The target is a DOT1 domain-containing protein from Myxococcota.

Target sequence: MQASDVFVDVGSGVGRAAALVHLLTGASAIGIEIQPALVHASRDLATRLNALRFSPVQGDAAVLTGSITMGSVFFLYCPFSGERLEKVLDGLESIARTRPIRVCCVDLPLPPRPWLTCAEPPSGNLTVYRSTLLDTGC

Starting minibinder: MKEFESIKEFVKKIKKVSTNPEIKKLAEEMLEILEEFEDDEDYDKKLESIYRILFRMLVILRPNPEEFKKLIEKEFKNQ

Every structure and outcome here is a computed prediction, and none has been tested by experiment.

## Glutamates in helix 3

The starting binder has no reliable pose, so its old contacts are unknown. What happens with L47E, R62E and P63E?

The mutant is predicted to stabilize the complex and becomes the running best. E47 forms a salt bridge with the target's R102. E62 forms one with the target's R16, hydrogen bonds to the backbone of A17, and packs against A17 and Y77. E63 hydrogen bonds to that same tyrosine. Pairing with arginines plausibly anchors the helix, despite the target's like-charged D5 and D9 nearby.

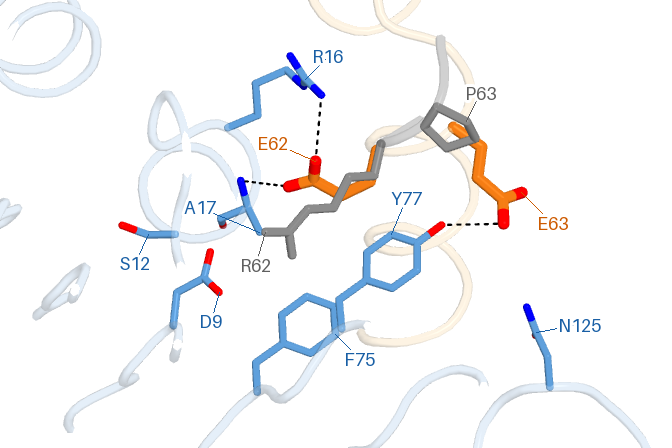
R62E and P63E near the target's R16, A17 and Y77, with old side chains gray, new ones orange and target residues blue. Throughout, dashed lines are the polar contacts of just the one model drawn; the text counts only contacts that most of the models share.

## Positions 2 and 61

The binder's K2 has no steady partner, while its L61 rests on the target's L20. How do K2N and L61V fare?

A stronger binder is expected, and both replacements carry forward. N2 stays unengaged. V61 keeps the target's L20 and adds packing and a backbone hydrogen bond with R16. The shorter side chain may let the helix approach more closely, though neither replacement is tested alone.

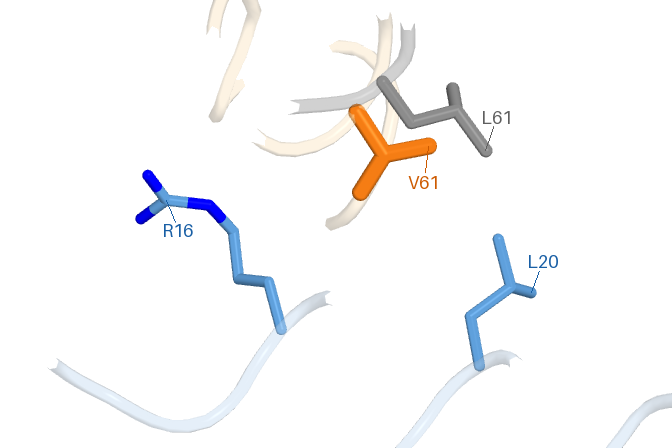
L61V beside the target's R16 and L20.

## Three hydrophobic exchanges

The binder's V11 grazes the target's L24. Its F55 lies on the target's V73, F75, C104, L126 and V128, and its L58 on F7, A17, L20, V21 and F75. What do V11L, F55M and L58F do?

They are predicted to destabilize the complex and are dropped. No dependable pose remains to inspect. One possibility is that a ring fits poorly in the pocket that holds L58.

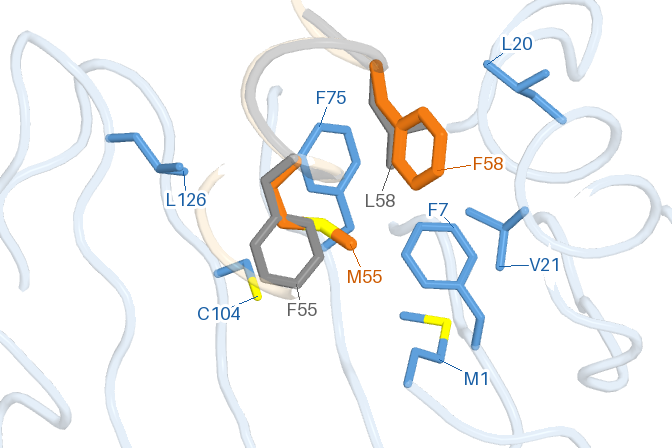
F55M and L58F with the target's F7, L20, V21, F75, C104 and L126.

## Helices 1 and 4

Now take E3L, P65W and F68D. The binder's E3 brushes the target's Q2 and A3, P65 touches the target's R16, and F68 covers its R16, A19 and L45. Which way does this go?

This mutant is expected to be a much weaker binder and is discarded. Its placement is uncertain, so we can only infer a cause: aspartate would put charge against a partly nonpolar patch, and tryptophan needs far more room than proline.

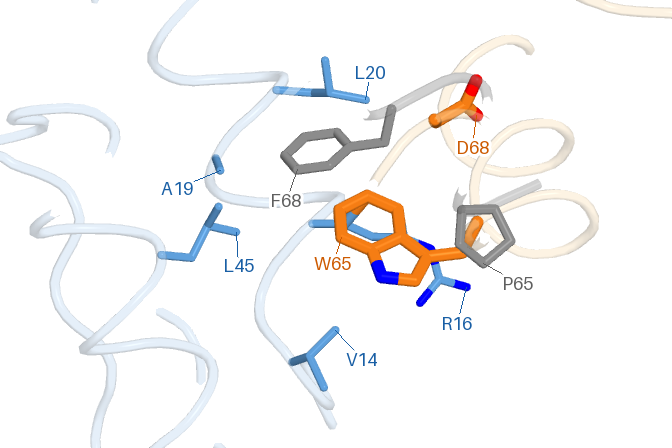
F68D and P65W near the target's R16, A19 and L45.

## Tyrosine 51

The binder's Y51 packs against the target's M1, V73 and R102. What follows from Y51L alone?

It is predicted to stabilize the complex, giving a new running best. L51 keeps the target's M1 and R102 but releases V73. Although some contacts elsewhere lapse, the binder's E3 now packs on the target's M1 and T25 and hydrogen bonds to the M1 backbone. Removing the ring may let the target's N-terminus settle against the binder.

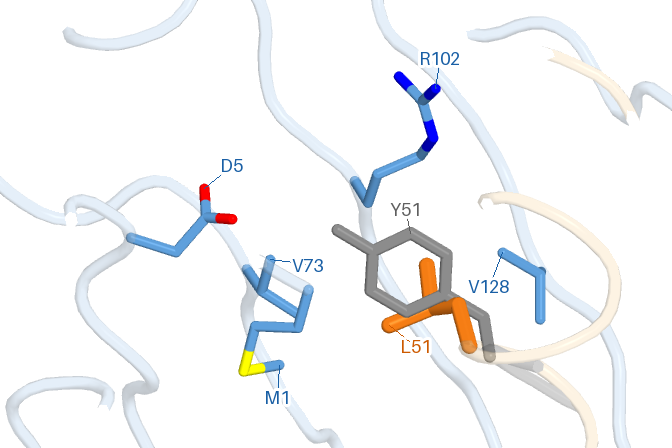
Y51L with the target's M1, V73 and R102.

## Positions 12 and 59

How much do K12E and V59I matter, when the binder's K12 has no lasting target contact and its V59 sits on the target's V106?

The pair is predicted to destabilize the complex severely, so the running best stands. E12 finds no partner and I59 still meets the target's V106, while the binder's E3 loses the target's M1 and T25. Crowding at 59 or the charge reversal could shift the binder, but the contacts do not explain so large an effect.

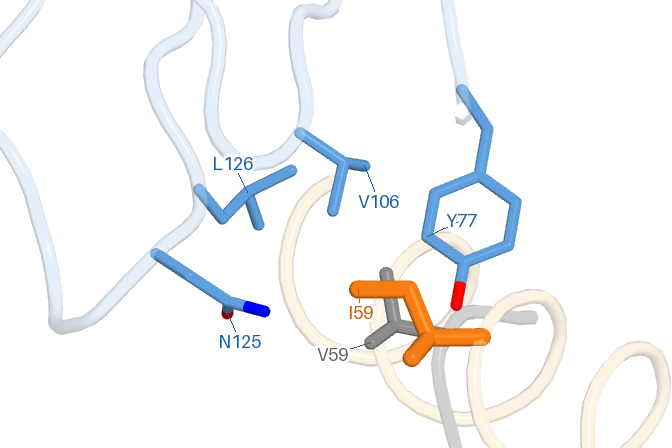
V59I near the target's Y77, V106 and L126.

## Positions 10, 48 and 58

The binder's F10 touches the target's L20 and L24, E48 forms salt bridges with the target's R102 and R130, and L58 fills its hydrophobic pocket. What should we expect from F10I, E48P and L58S?

We get a mutant expected to be a weaker binder, and it is set aside. On the target, I10 reaches only L24, P48 trades both salt bridges for packing on A119 and E120, and S58 retains just A17 and F75. Lost charge pairing, an underfilled pocket and a proline within a helix could all contribute.

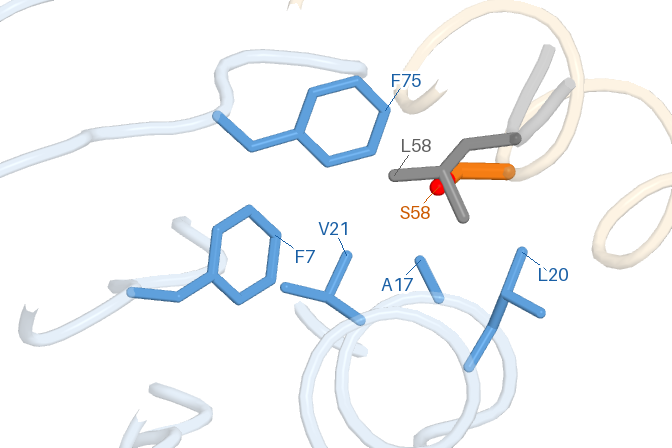
L58S among the target's F7, A17, L20, V21 and F75.

## Phenylalanine 76

The binder's F76 spans the target's A19, L23, L45 and L49. How does F76L compare?

This replacement is predicted to destabilize the complex, and F76 stays. L76 touches only the target's R48 and L49, and the binder's E3 again leaves the target's M1 and T25. Leucine probably cannot cover the patch as the broad ring does.

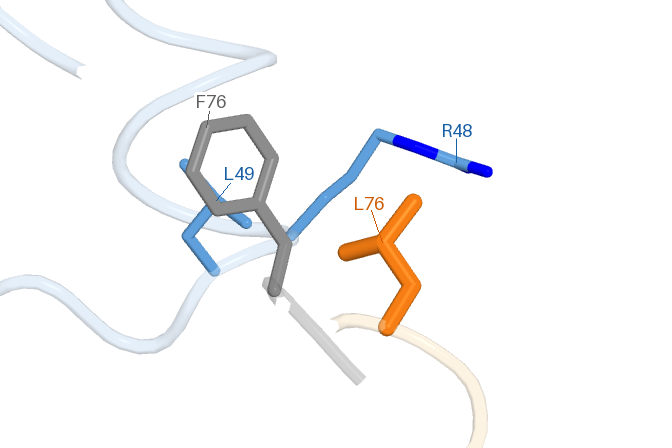
F76L near the target's R48 and L49, with the old binder laid onto the new pose.

## Methionine 30

In helix 2, the binder's M30 makes no steady contact with the target. What does M30F bring?

The expectation is a weaker binder, so it is not kept. F30 does reach the target's L24, but the binder's E3 exchanges the target's M1 and T25 for a salt bridge with R53. The ring may displace helix 1, gaining contacts at the expense of the overall fit.

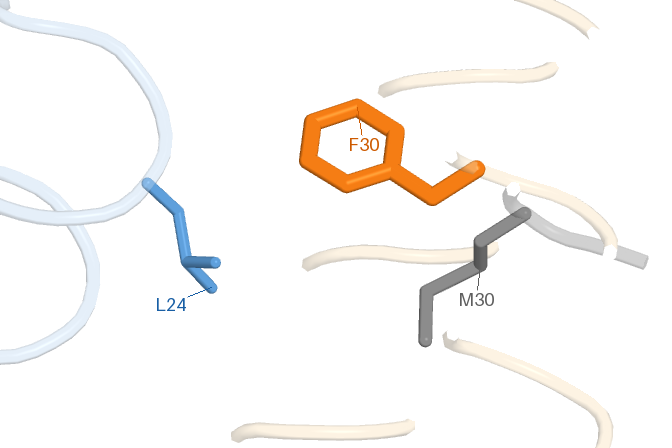
M30F beside the target's L24, with the old binder laid onto the new pose.

## Positions 3, 55 and 62

The binder's E3 holds the target's M1 and T25, F55 lies across the target's strands, and E62 engages its R16, A17 and Y77. Where do E3Y, F55P and E62M lead?

They are predicted to destabilize the complex greatly, and none survives. Y3 moves to the target's L23, P55 loses the target's F7, V73 and F75, and M62 keeps only its Y77. Methionine cannot form the salt bridge and proline may distort the central helix, so several causes are likely.

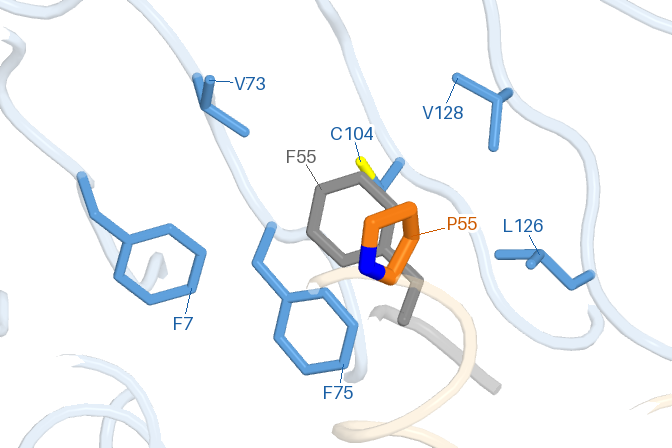
F55P over the target's F7, V73, F75, C104, L126 and V128.

## Positions 3, 63 and 72

Consider E3F, E63A and I72V. Besides E3's hold on the target's M1 and T25, the binder's E63 hydrogen bonds to the target's Y77 and N125, close to D107, and I72 packs on the target's R16 and L20. What is the net effect?

This mutant is expected to be a weaker binder and goes no further. F3 preserves the packing without the hydrogen bond, A63 loses contact, and V72 shifts to the target's L23 and L49. Lost hydrogen bonds or a repositioned helix 4 may be responsible.

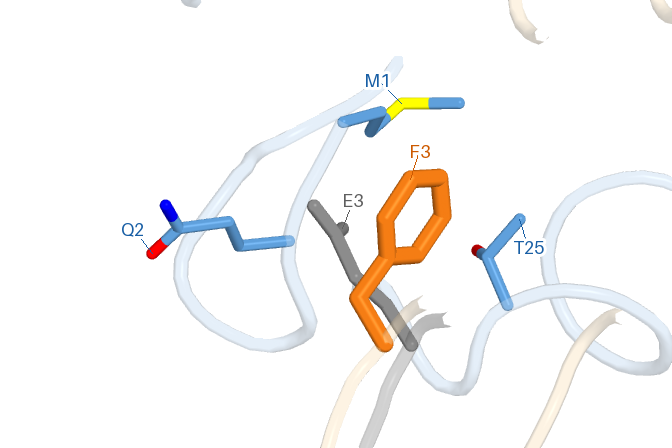
E3F with the target's M1, Q2 and T25, the old binder laid onto the new pose.

## Tyrosine 43

In the running best, the binder's Y43 has no steady target contact. What difference does Y43F make?

It is predicted to destabilize the complex sharply, so tyrosine remains. F43 only skims the target's Q2, and the binder's E3 loses the target's M1 and T25. The hydroxyl may help organize this region, since Y43 hydrogen bonds to the target's Q2 or M1 in other mutants. Still, the contacts leave the size of the loss unexplained.

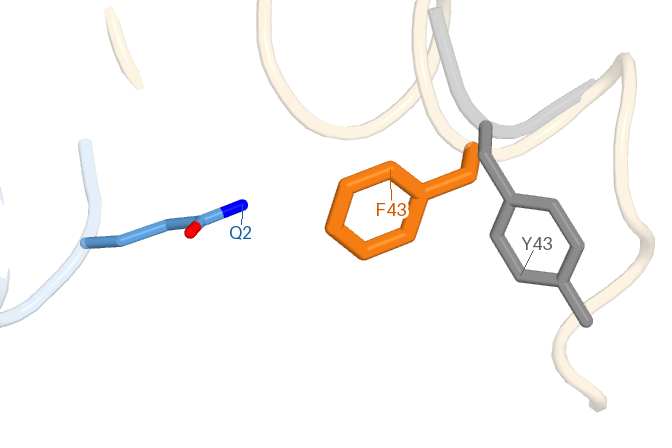
Y43F beside the target's Q2.

## Positions 55, 63 and 79

The binder's F55 covers the target's F7, V73, F75, C104, L126 and V128. Its E63 hydrogen bonds near the target's acidic D107, and its Q79 touches the target's L23. What comes of F55I, E63S and Q79V?

Together they are predicted to stabilize the complex, and all enter the running best. On the target, I55 keeps F75, C104 and L126, S63 only brushes Y77, and V79 reaches both L23 and L49. The binder's Y43 regains its hydrogen bond to the target's Q2. Less charge repulsion and a nonpolar C-terminal residue may help, but no single replacement can be credited.

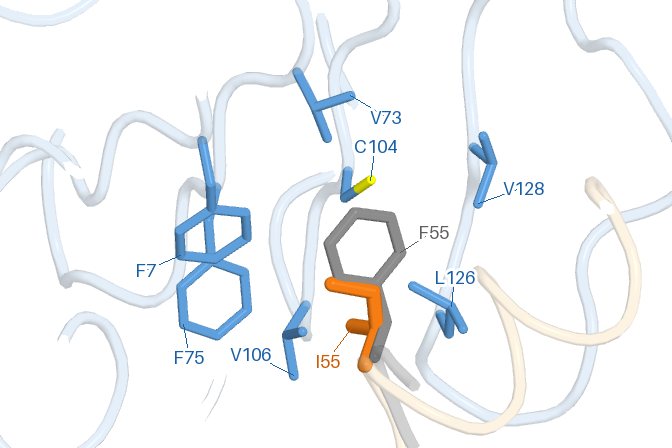
F55I over the target's F75, C104 and L126.

## Positions 56 and 58

The binder's R56 hydrogen bonds to the target's S123 and packs on L126, while L58 occupies the pocket by the target's F7 and F75. How are R56K and L58Y received?

A far weaker binder is expected, and both are rejected. No pose can be trusted. Lysine may not reproduce arginine's hydrogen bonds, and tyrosine brings bulk and a hydroxyl to a nonpolar site. Phenylalanine, serine and tyrosine at 58 all accompany losses, suggesting a need for a medium-sized hydrophobe, though none is tested alone.

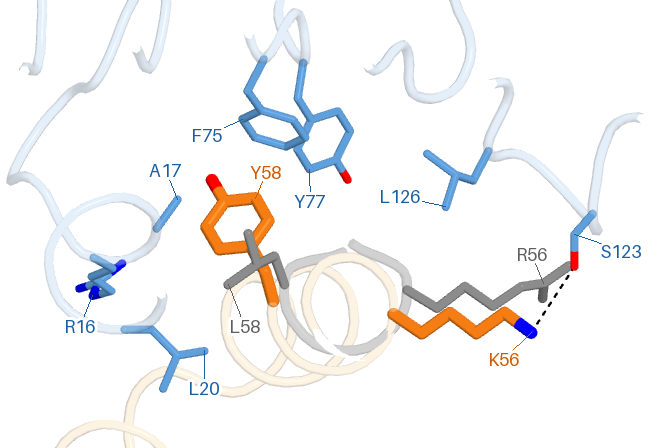
L58Y and R56K near the target's L20, F75, S123 and L126.

## Positions 7, 55 and 75

The binder's I7 and E75 graze the target's T25 and L23 respectively, and I55 sits on the target's F75, C104 and L126. What about I7M, I55L and E75Y?

These are predicted to destabilize the complex and are left behind. L55 has the same partners, Y75 has none that last, and M7 packs on the target's L24 and T25. The binder's E3 loses the target's M1 and T25, so the longer M7 may be competing for that space.

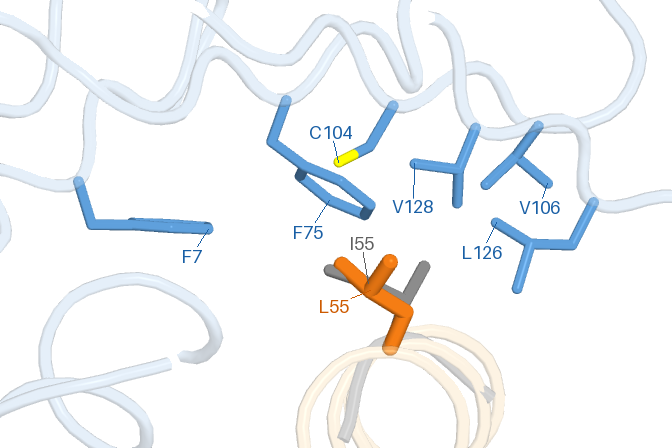
I55L over the target's F75, C104 and L126.

## Positions 30, 59 and 73

The binder's M30 and E73 lack steady partners, and V59 now touches the target's Y77 and V106. How do M30F, V59I and E73D play out?

The mutant is expected to be a weaker binder, leaving the running best unchanged. F30 meets the target's L24, I59 keeps only the target's V106, and D73 stays unengaged. As with M30F alone, the binder's E3 releases the target's M1 and T25, so the same displacement may be at work.

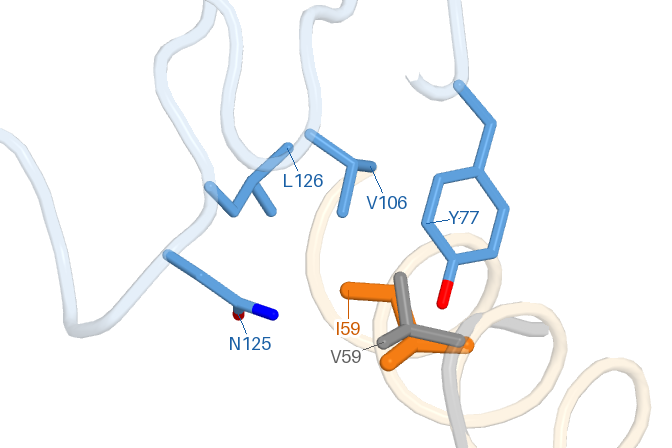
V59I near the target's Y77 and V106.

## Lysine 13

The binder's K13 makes no lasting contact with the target. What does K13I do?

It is predicted to destabilize the complex, and lysine is retained. I13 has no steady partner either, yet the binder's F76 loses the target's R16, A19 and L45. An indirect shift within the binder is possible, but the contacts do not show how it would arise.

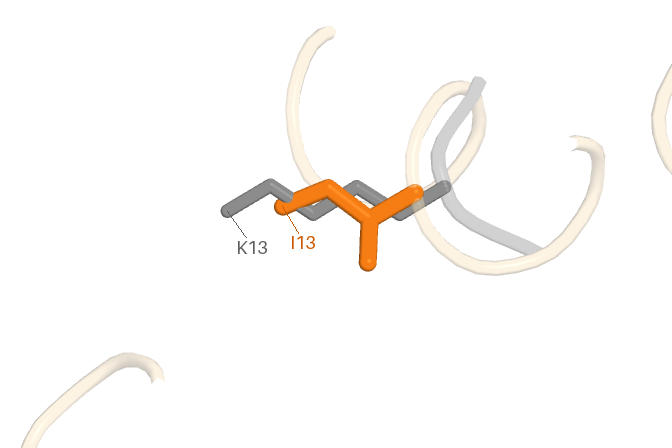
K13I, with no target residue close enough to be drawn.

## The design and its target

The overall best carries K2N, L47E, Y51L, F55I, L61V, R62E, P63S and Q79V. It has a confidently modelled interface and is expected to be a much stronger binder than the start.

Final sequence: MNEFESIKEFVKKIKKVSTNPEIKKLAEEMLEILEEFEDDEDYDKKEESILRILIRMLVIVESNPEEFKKLIEKEFKNV

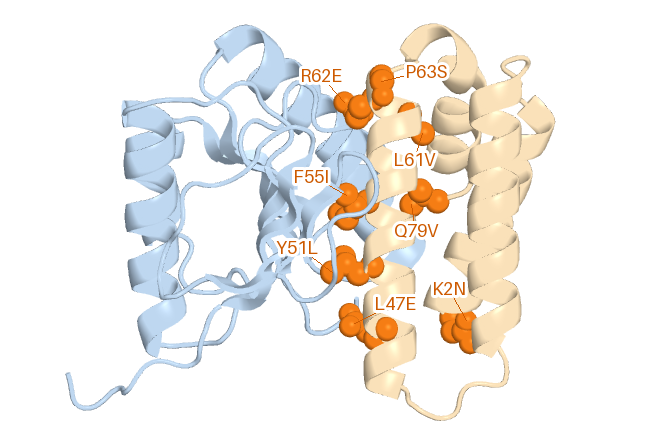
The whole final complex, with the target pale blue, the binder pale orange and side chains that differ from the start as orange spheres.

The predictions favor a third helix with medium-sized aliphatic side chains at its center: L51, L54, I55, L58 and V59 cover the target's hydrophobic face, including F7, V21, F75, C104, V106 and L126. Around them, the binder's E47, E48 and E62 pair with the target's R102, R130 and R16, and its R56 hydrogen bonds to the target's S123.

On one flank, the binder's I72, V79 and aromatic F76 cover the target's helical surface around L20, L23 and L49. On the other, its E3 and Y43 hydrogen bond to the target's M1 and Q2, while its F10 rests on the target's L20 and L24.

The clearest things to avoid, each tested alone, are removing the Y43 hydroxyl, shrinking F76, and introducing a ring at 30 or isoleucine at 13. Combined mutants also caution against rings or serine at 58, isoleucine at 59, and proline within helix 3.